# Antibody Fv mutants against an SprT-like domain-containing protein

The target is an SprT-like domain-containing protein from Burkholderiaceae.

Target sequence, possibly a single domain: MKYAPDILLRRRCDLGLCIDERDYLREMRRLKIKSPNAFVTAGKSATMHWFDHKRGGDDLAIVCIDMMRLRKCPGTAIAALLVHEAVHVFQSIRESMGEEHPSSEFEAYSIQRISQDLMFMYQQSMKKVKRRSS

Starting Fv, numbered sequentially along each chain: VH: EVQLVQSGAEVKKPGSSVKVSCKASGYTFTDYSIHWVRQAPGQGLEWIGEIFTMFDKAKYNQKFKDRATLTVDKSTSTAYMELSSLRSEDTAVYYCARDGGDPQRVVFDVWGQGTLVTVSS VL: DIQMTQSPSSVSASVGDRVTITCKASQEVGDEFAWYQQKPGKSPKLLIYKVSGLQSGVPSRFSDSGSGTDFTLTISSLQPEDFATYFCQQGDDSPSTFGGGTKVEIK

Computed backbone of the complex, before any changes:
């Protein structure tokens, strides 16, 4: 009998989404990161930032989205971008655990869960942006 | 004791520039943003911008974007606000204020004493 | 920009009176709402910085309430040191914006 490891569900990694550079800078200051990477890498629409064991807690992944580059993109393109960033989050989690060859189902469900969380946070962030569009 | 001490009052001609200083003491300067807010005589408060002292990075109210410049000198724990192309409606008391350090809210827990800038022809 | 509509613009009151000041945001603001007290010739002073949380360093006669777009500052029993101008402030959206102020004067 073989048990699939529940590594993502047991992996204590906080996940954040950030659509505004000001909020990214406030978070970097809170985390005491004096020389933070750019909000989004030059020429890219999104960047996943990884932080090891900040403040004595879990690892942290922050996905940053350049809304100016995405303002004319359909929702399906944005969803595809968030899935792409979810793969980067999973890859960082796998590396932090030293897991080179996760089971196919563990990988699939982990990426599905991360993608769903990113999409939910994106929808919540868009409610704020719509409120200010007058 | 946490303090913000500003430079003295200034009288300026229309079209000129003014640079107001704000010296911080009693805390770690780079842990907090400095904001600039002005108050015209008998009027309410108007936000000019924020500088992230740790990063030397400024964000501006769009109304002031083309005329205001926020800078810091980390070695002296001093923030500066420069306002160019002054007009009579820029006559106000200019305050620096510390963002209270809460990661998720912008509130001003410490204020400078204010600097009166008078713009008259 | 989020507009902050504050009322009344002034109120005349006596020591011991209950004073209520209201502020309405043009859009919903989270818990990034604050109240400031300003005495003549002085800089503003942070009075209350949470709508529904712990209030730090504030005399018990000051309370706030509200959510979404409608917020209230109440002084339950006005003291001589409370005669001042009060401002609301939202810090949720850039630019941060303030109400027009409410002057509390001696009747």
């Amino acid at each position: 009998m073989k048990y699939a490891p529940d590594i993502l569900l047991r992996r204590r990694c906080d996940l954040g989404l950030c659509i505004d550079e000001r909020d990214y800078l406030r978070e970097m200051r809170r985390l005491k990161i004096k020389s933070p990477n750019a909000f989004v890498t030059a020429g890219k629409s999104a960047t996943m930032h990884w932080f090891d064991h900040k403040r004595g807690g879990d690892d942290l992944a922050i996905v940053c989205i350049d809304m100016m580059r995405l303002r004319k993109c359909p929702g399906t393109a944005i969803a595809a971008l968030l899935v792409h960033e979810a793969v980067h989050v999973f890859q960082s989690i796998r590396e932090s655990m030293g897991e080179e060859h996760p089971s196919s189902e563990f990988e699939a469900y982990s990426i599905q869960r991360i993608s769903q969380d990113l999409m939910f946070m994106y929808q919540q962030s868009m409610k704020k942006v719509k409120r200010r569009s007058s | 004791e946490v303090q913000l001490v500003q430079s003295g009052a200034e009288v300026k001609k229309p079209g000129s520039s003014v640079k107001v200083s704000c010296k911080a003491s009693g805390y770690t300067f780079t842990d907090y943003s400095i904001h600039w807010v002005r108050q015209a005589p008998g009027q309410g408060l108007e936000w000019i911008g924020e500088i992230f002292t740790m990063f030397d990075k400024a964000k501006y109210n769009q109304k002031f974007k083309d005329r205001a410049t926020l800078t810091v000198d980390k070695s002296t724990s001093t923030a500066y606000m420069e306002l160019s192309s002054l007009r009579s409606e820029d006559t106000a008391v200019y305050y620096c204020a510390r963002d209270g350090g809460d990661p998720q809210r912008v509130v001003f827990d410490v204020w400078g004493q204010g600097t009166l800038v008078t713009v008259s022809s | 920009d989020i507009q902050m509509t504050q009322s009344p613009s002034s109120v005349s009151a006596s020591v011991g009176d209950r004073v209520t000041i209201t502020c309405k945001a043009s859009q919903e603001v989270g818990d990034e709402f604050a109240w400031y007290q300003q005495k003549p010739g002085k800089s503003p002073k942070l009075l209350i910085y949470k709508v529904s949380g712990l209030q730090s360093g504030v005399p018990s006669r000051f309370s706030d309430s509200g959510s979404g777009t409608d917020f209230t500052l109440t002084i339950s029993s006005l003291q001589p040191e409370d005669f001042a101008t009060y401002f609301c402030q939202q810090g949720d959206d850039s630019p941060s914006t303030f109400g027009g102020g409410t002057k509390v004067e001696i009747k």

All structures and binding outcomes described here are computed predictions, and none has been measured experimentally.

## 1. Light-chain Ser94Asp and Ser96Leu

With Ser94Asp and Ser96Leu in CDR-L3, the mutant ranks about level with the starting design, which remains the baseline. Neither serine holds a steady target contact, whereas Asp94 forms a salt bridge with target Arg22 and Leu96 grazes it. Losses elsewhere may offset this: light-chain Glu28 gives up its backbone hydrogen bond to target Arg131, and light-chain Asp93 its packing and salt bridge with target Arg132.

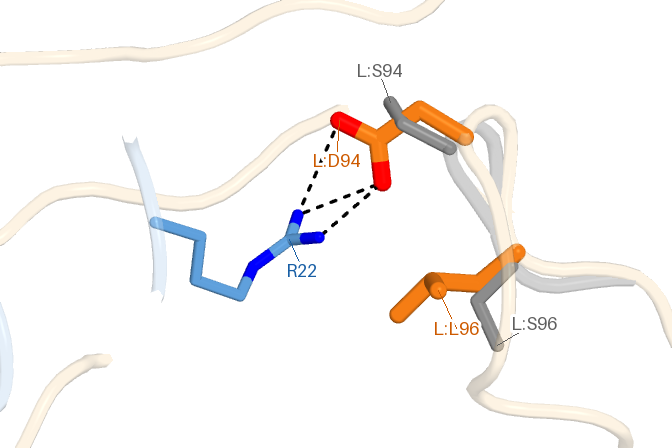
Light-chain Ser94Asp and Ser96Leu near target Arg22, with the old binder overlaid on the new pose, old side chains gray, new ones orange and target residues blue. Only one of the repeated predictions is pictured each time, with dashes for its possible hydrogen bonds; a bond that most other predictions lack is treated as absent in the text.

## 2. Light-chain Glu28Ser and Asp92Leu

Combining Glu28Ser in CDR-L1 with Asp92Leu in CDR-L3 gives a mutant predicted to bind far worse. In the baseline, Glu28 lies against target Arg131, and Asp92 forms salt bridges with target Lys128, Arg131 and Arg132. The mutant cannot be placed reliably. Removing negative charge beside this basic loop is a plausible cause, though neither mutation is isolated.

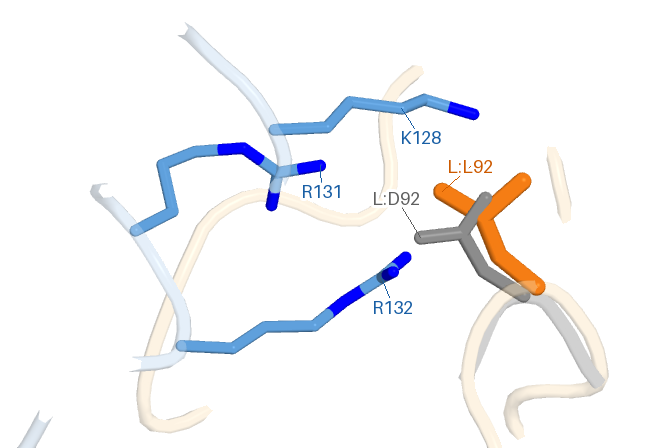
Light-chain Asp92Leu overlaid on the baseline pose, with target Lys128, Arg131 and Arg132.

## 3. Heavy-chain Phe55Leu and Arg105Pro

Phe55Leu in CDR-H2 and Arg105Pro in CDR-H3 together come out far behind in the prediction. Baseline Phe55 rests against target Leu25, Met28, Arg29, Lys34 and Pro36, while Arg105 makes a backbone hydrogen bond to target Arg26. Leucine may cover that broad patch less fully, and proline may reshape the loop, but the mutant's pose is too uncertain to show either effect.

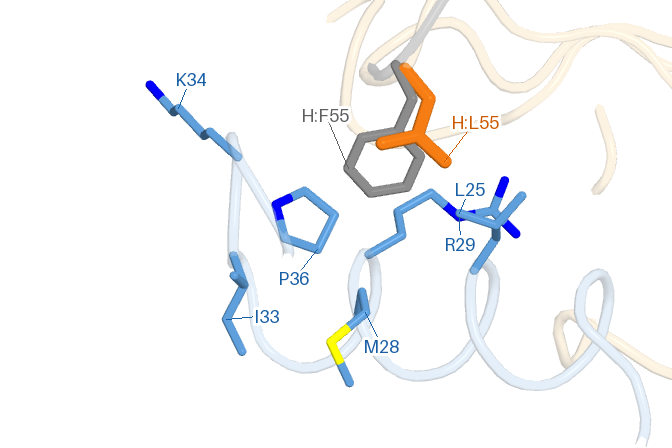
Heavy-chain Phe55Leu on the baseline pose, with target Leu25, Met28, Arg29, Lys34 and Pro36.

## 4. Heavy-chain Asp99Trp and light-chain Asp92Trp

The mutant carrying heavy-chain Asp99Trp and light-chain Asp92Trp ranks far worse. Asp99, in CDR-H3, ordinarily pairs with target Arg26, and Asp92 with the target's basic C-terminal loop. No dependable pose emerges. Tryptophan is bulky and neutral, so crowding or lost salt bridges at either site could be responsible.

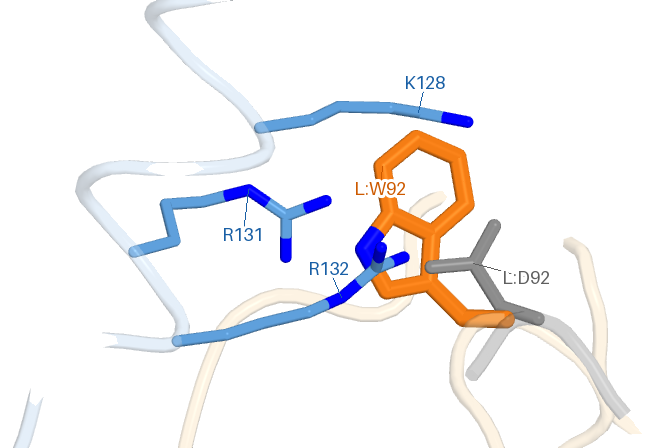
Light-chain Asp92Trp on the baseline pose, with target Lys128, Arg131 and Arg132.

## 5. Light-chain Ser94Asp

On its own, Ser94Asp is predicted to bind more weakly than the starting design. The serine has no steady contact to lose, and the mutant's placement is uncertain, so contacts do not explain the decline. Comparison with mutant 1 suggests that light-chain Leu96 makes the aspartate easier to accommodate.

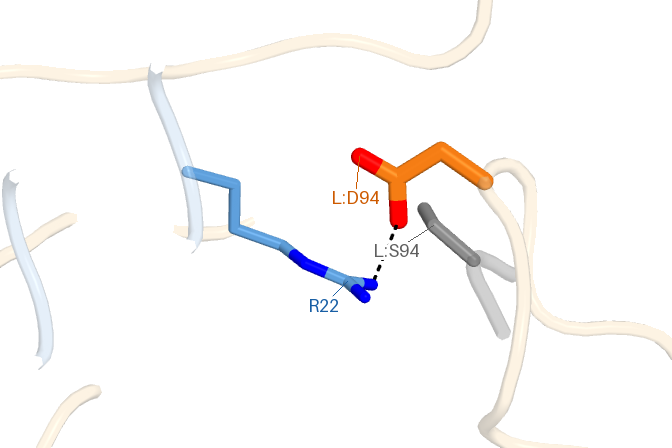
Light-chain Ser94Asp with target Arg22.

## 6. Heavy-chain Arg105Pro and light-chain Ser94Asp

When heavy-chain Arg105Pro accompanies light-chain Ser94Asp, the modelled interface improves, and both mutations enter the baseline. Neither new residue steadily contacts the target, and the backbone hydrogen bonds from Arg105 and light-chain Glu28 disappear. However, heavy-chain Asp102 gains salt bridges with target Arg26 and Arg29, and heavy-chain Gln104 gains a backbone hydrogen bond to Arg26.

Only the proline distinguishes this mutant from mutant 5. Its restricted backbone may hold CDR-H3 in a shape that presents its neighbors to the target helix. This also makes heavy-chain Phe55Leu the likelier liability in mutant 3.

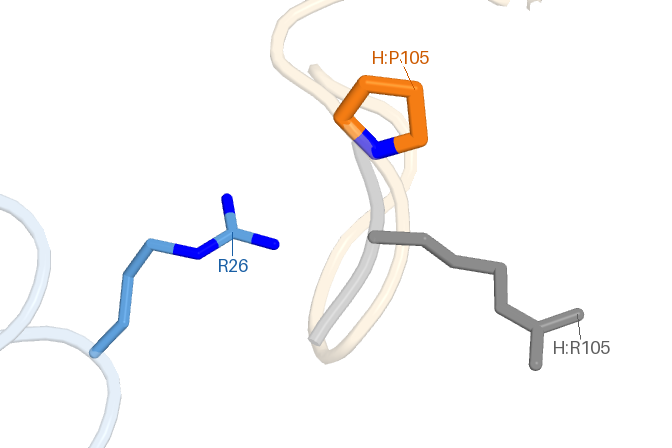
Heavy-chain Arg105Pro with target Arg26.

## 7. Heavy-chain Phe52Arg and light-chain Gly30Asp

Adding heavy-chain Phe52Arg and light-chain Gly30Asp makes predicted binding far weaker. Phe52, in CDR-H2, lies across target Arg22, Leu25, Arg26 and Arg29, while Gly30, in CDR-L1, has no lasting contact. The mutant lacks a reliable pose. An arginine at position 52 would probably sacrifice aromatic packing and repel the target's arginines, although Gly30Asp may also contribute.

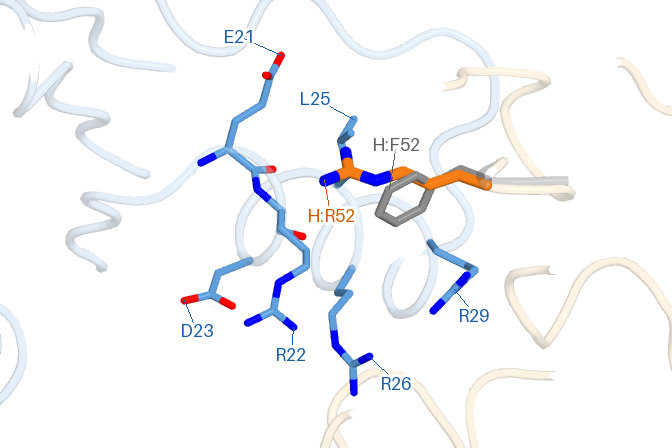
Heavy-chain Phe52Arg on the baseline pose, with target residues including Arg22, Leu25, Arg26 and Arg29.

## 8. Light-chain Ser96Leu

The single mutation Ser96Leu comes out ahead in the prediction and joins the baseline. Where serine has no steady contact, leucine just brushes target Arg22. Meanwhile, heavy-chain Met54 and Val106 lose their packing against target Lys34 and Arg22, respectively, and light-chain Asp92 loses its salt bridge with target Arg132. These contacts do not account for the gain. Leucine might instead support the binding loops where the two chains meet.

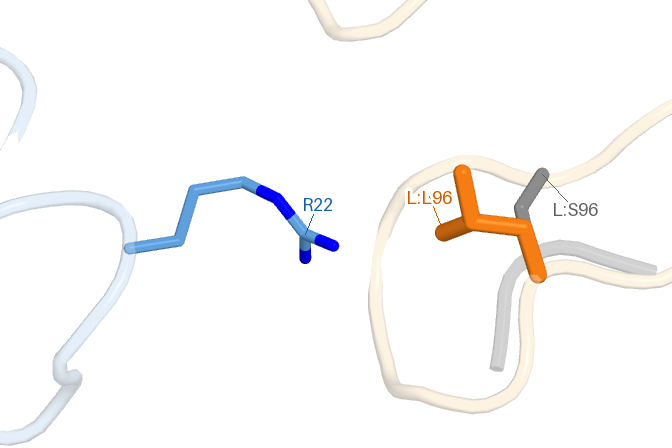
Light-chain Ser96Leu near target Arg22, with the old binder overlaid on the new pose.

## 9. Heavy-chain Glu50Trp and light-chain Lys50Asp

With heavy-chain Glu50Trp and light-chain Lys50Asp, the design ranks far worse. The CDR-H2 glutamate forms a salt bridge with target Arg22 in the baseline, whereas the CDR-L2 lysine has no consistent target partner. The mutant's pose is unresolved, but exchanging that charge pair for a large ring is the more direct explanation.

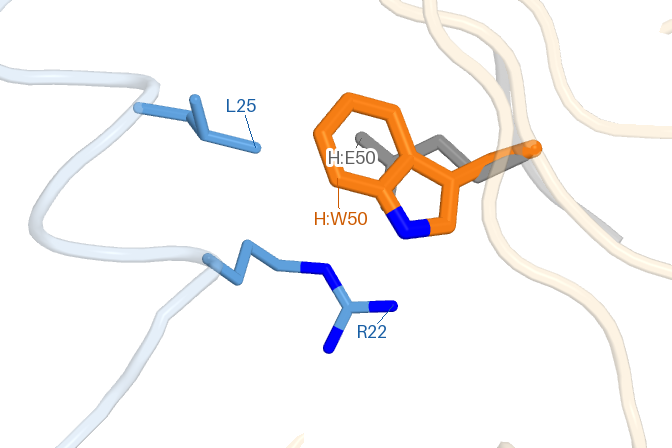
Heavy-chain Glu50Trp on the baseline pose, with target Arg22 and Leu25.

## 10. Heavy-chain Phe52Tyr and light-chain Asp31Asn

Heavy-chain Phe52Tyr paired with light-chain Asp31Asn is predicted to bind much more weakly. Baseline Phe52 sits against the target helix, while Asp31, in CDR-L1, only skims target Arg131. The added hydroxyl may fit poorly against the helix, or the lost negative charge may matter. No trustworthy pose is available to distinguish them.

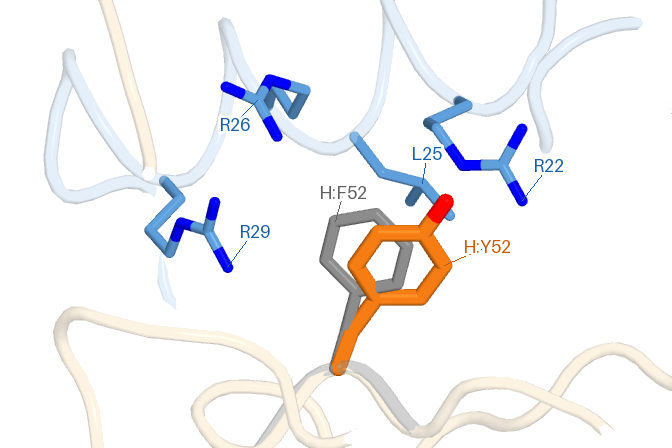
Heavy-chain Phe52Tyr on the baseline pose, with target Arg22, Leu25, Arg26 and Arg29.

## 11. Heavy-chain Phe52Tyr and Asp56Glu

Phe52Tyr and Asp56Glu, both in CDR-H2, leave the mutant far behind in the prediction. Its placement is again uncertain. Asp56 has no steady target contact and glutamate preserves its charge, so suspicion falls on the tyrosine shared with mutant 10, although it is not tested alone.

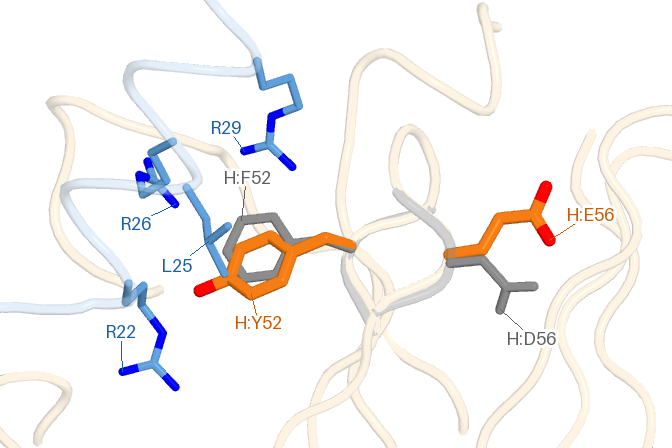
Heavy-chain Phe52Tyr and Asp56Glu on the baseline pose, with target Arg22, Leu25, Arg26 and Arg29.

## 12. Heavy-chain Glu50Asp

Glu50Asp alone is predicted to bind far worse. The baseline glutamate pairs with target Arg22, and the mutant yields no credible pose. Aspartate keeps the charge but is one methylene shorter, which suggests that this position needs the reach of glutamate as well as its acidity.

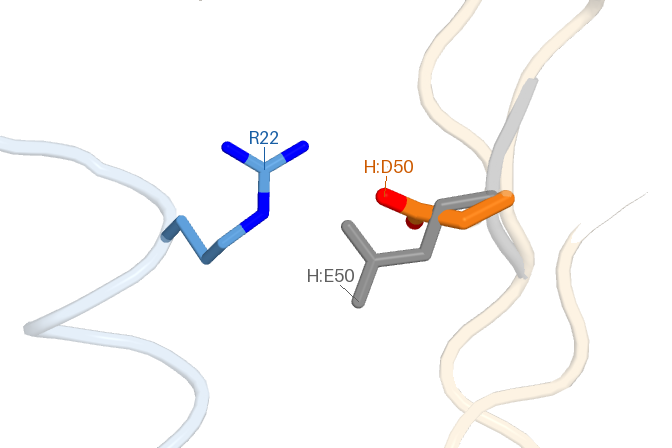
Heavy-chain Glu50Asp on the baseline pose, with target Arg22.

## 13. Heavy-chain Lys59Leu and Pro103Asp

The mutant with Lys59Leu in CDR-H2 and Pro103Asp in CDR-H3 is predicted to bind more tightly and becomes the baseline. Lys59 forms a salt bridge with target Glu21 and leans on Arg22, whereas Leu59 nestles against both and against target Leu25. Pro103 grazes target Arg26, Asp103 makes no steady contact, and heavy-chain Asp102 loses its salt bridge with Arg26.

Added nonpolar packing may outweigh the lost charge pairs, and both mutations make the binder more negative opposite a basic surface. Neither can be credited separately.

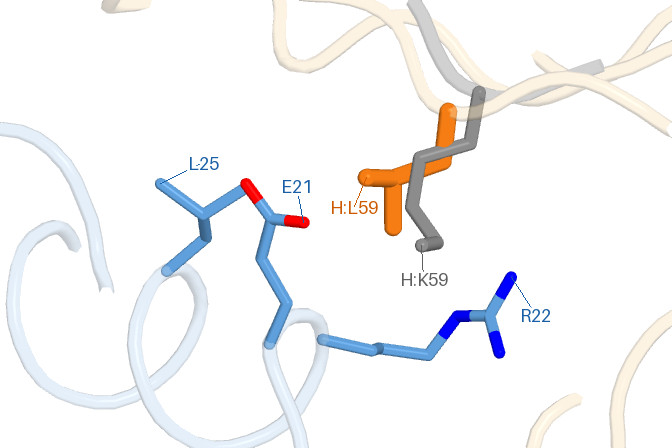
Heavy-chain Lys59Leu with target Glu21, Arg22 and Leu25.

## 14. Heavy-chain Phe52Tyr and Met54Glu

With Phe52Tyr and Met54Glu in CDR-H2, the modelled interface deteriorates. Tyr52 retains packing against target Leu25, Arg26 and Arg29 but loses Arg22. Position 54 trades packing against target Arg29 for a salt bridge with target Lys34. Heavy-chain Asp102 regains its bridge to target Arg26, while heavy-chain Asp31 loses its bridge to target Lys32. The new charge pairs apparently fail to compensate for these losses.

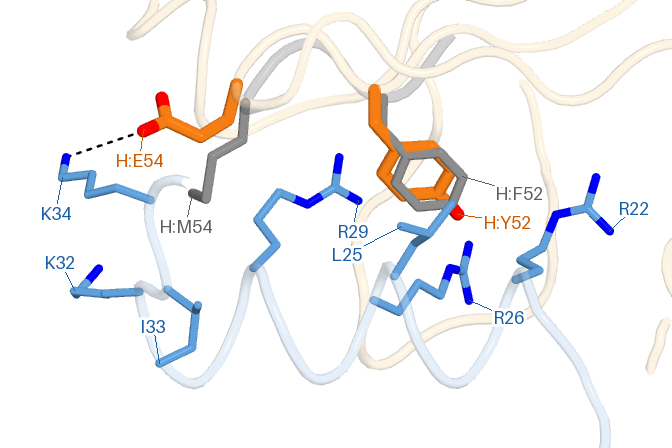
Heavy-chain Phe52Tyr and Met54Glu with target Arg22, Leu25, Arg26, Arg29, Lys32 and Lys34.

## 15. Heavy-chain Asp99Ile and Val106Asn

The CDR-H3 pair Asp99Ile and Val106Asn ranks worse than the baseline. Asp99's salt bridge with target Arg26 vanishes, and isoleucine makes no steady contact. Position 106 switches from packing against target Arg22 to hydrogen bonding with Arg26, probably a poor substitute for a charged partner. Also lost are heavy-chain Lys57's packing against target Leu25, heavy-chain Asp102's bridge to target Arg29 and heavy-chain Gln104's backbone bond to Arg26.

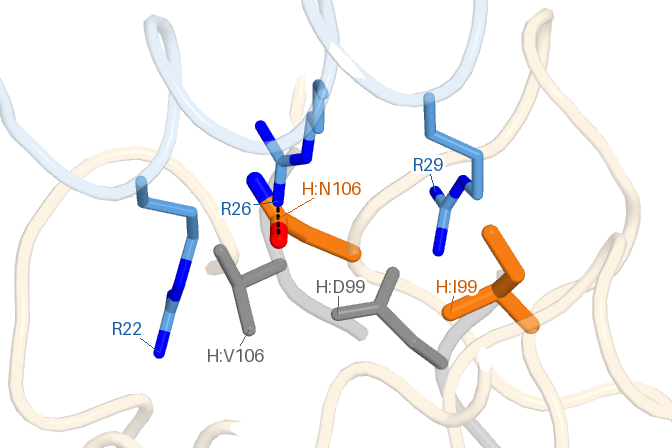
Heavy-chain Asp99Ile and Val106Asn with target Arg22, Arg26 and Arg29.

## Final design and target preferences

Mutant 13 is the best design overall and is predicted to bind far better than the start. It carries heavy-chain Lys59Leu, Pro103Asp and Arg105Pro with light-chain Ser94Asp and Ser96Leu, and its interface is modelled with confidence.

Final sequence: VH: EVQLVQSGAEVKKPGSSVKVSCKASGYTFTDYSIHWVRQAPGQGLEWIGEIFTMFDKALYNQKFKDRATLTVDKSTSTAYMELSSLRSEDTAVYYCARDGGDDQPVVFDVWGQGTLVTVSS VL: DIQMTQSPSSVSASVGDRVTITCKASQEVGDEFAWYQQKPGKSPKLLIYKVSGLQSGVPSRFSDSGSGTDFTLTISSLQPEDFATYFCQQGDDDPLTFGGGTKVEIK

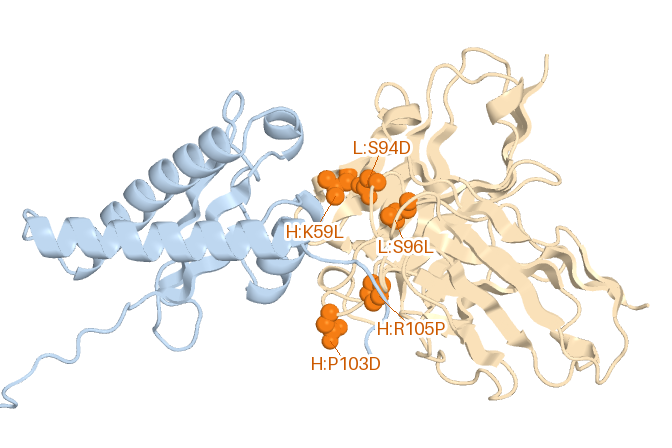
The final complex, with the target pale blue, the binder pale orange and side chains that differ from the start as orange spheres.

The predictions favor well-placed acidic side chains around the target's arginine-rich helix. Heavy-chain Glu50 and, in this design, light-chain Asp94 pair with target Arg22. Heavy-chain Asp99, Asp102 and Asp31 pair with target Arg26, Arg29 and the nearby loop residue Lys32, respectively. Heavy-chain Phe52, Met54, Phe55 and Leu59 supply hydrophobic cover around target Leu25 and the arginines. Heavy-chain Pro105 and light-chain Leu96 appear to help indirectly, perhaps through loop shape.

The predictions disfavor shortening heavy-chain Glu50. On the evidence of paired mutations, they also disfavor replacing heavy-chain Phe52, even with tyrosine, shrinking heavy-chain Phe55, or putting hydrophobic residues in place of heavy-chain Glu50, heavy-chain Asp99 or light-chain Asp92. An added salt bridge does not ensure better predicted binding, particularly when packing against the helix is lost.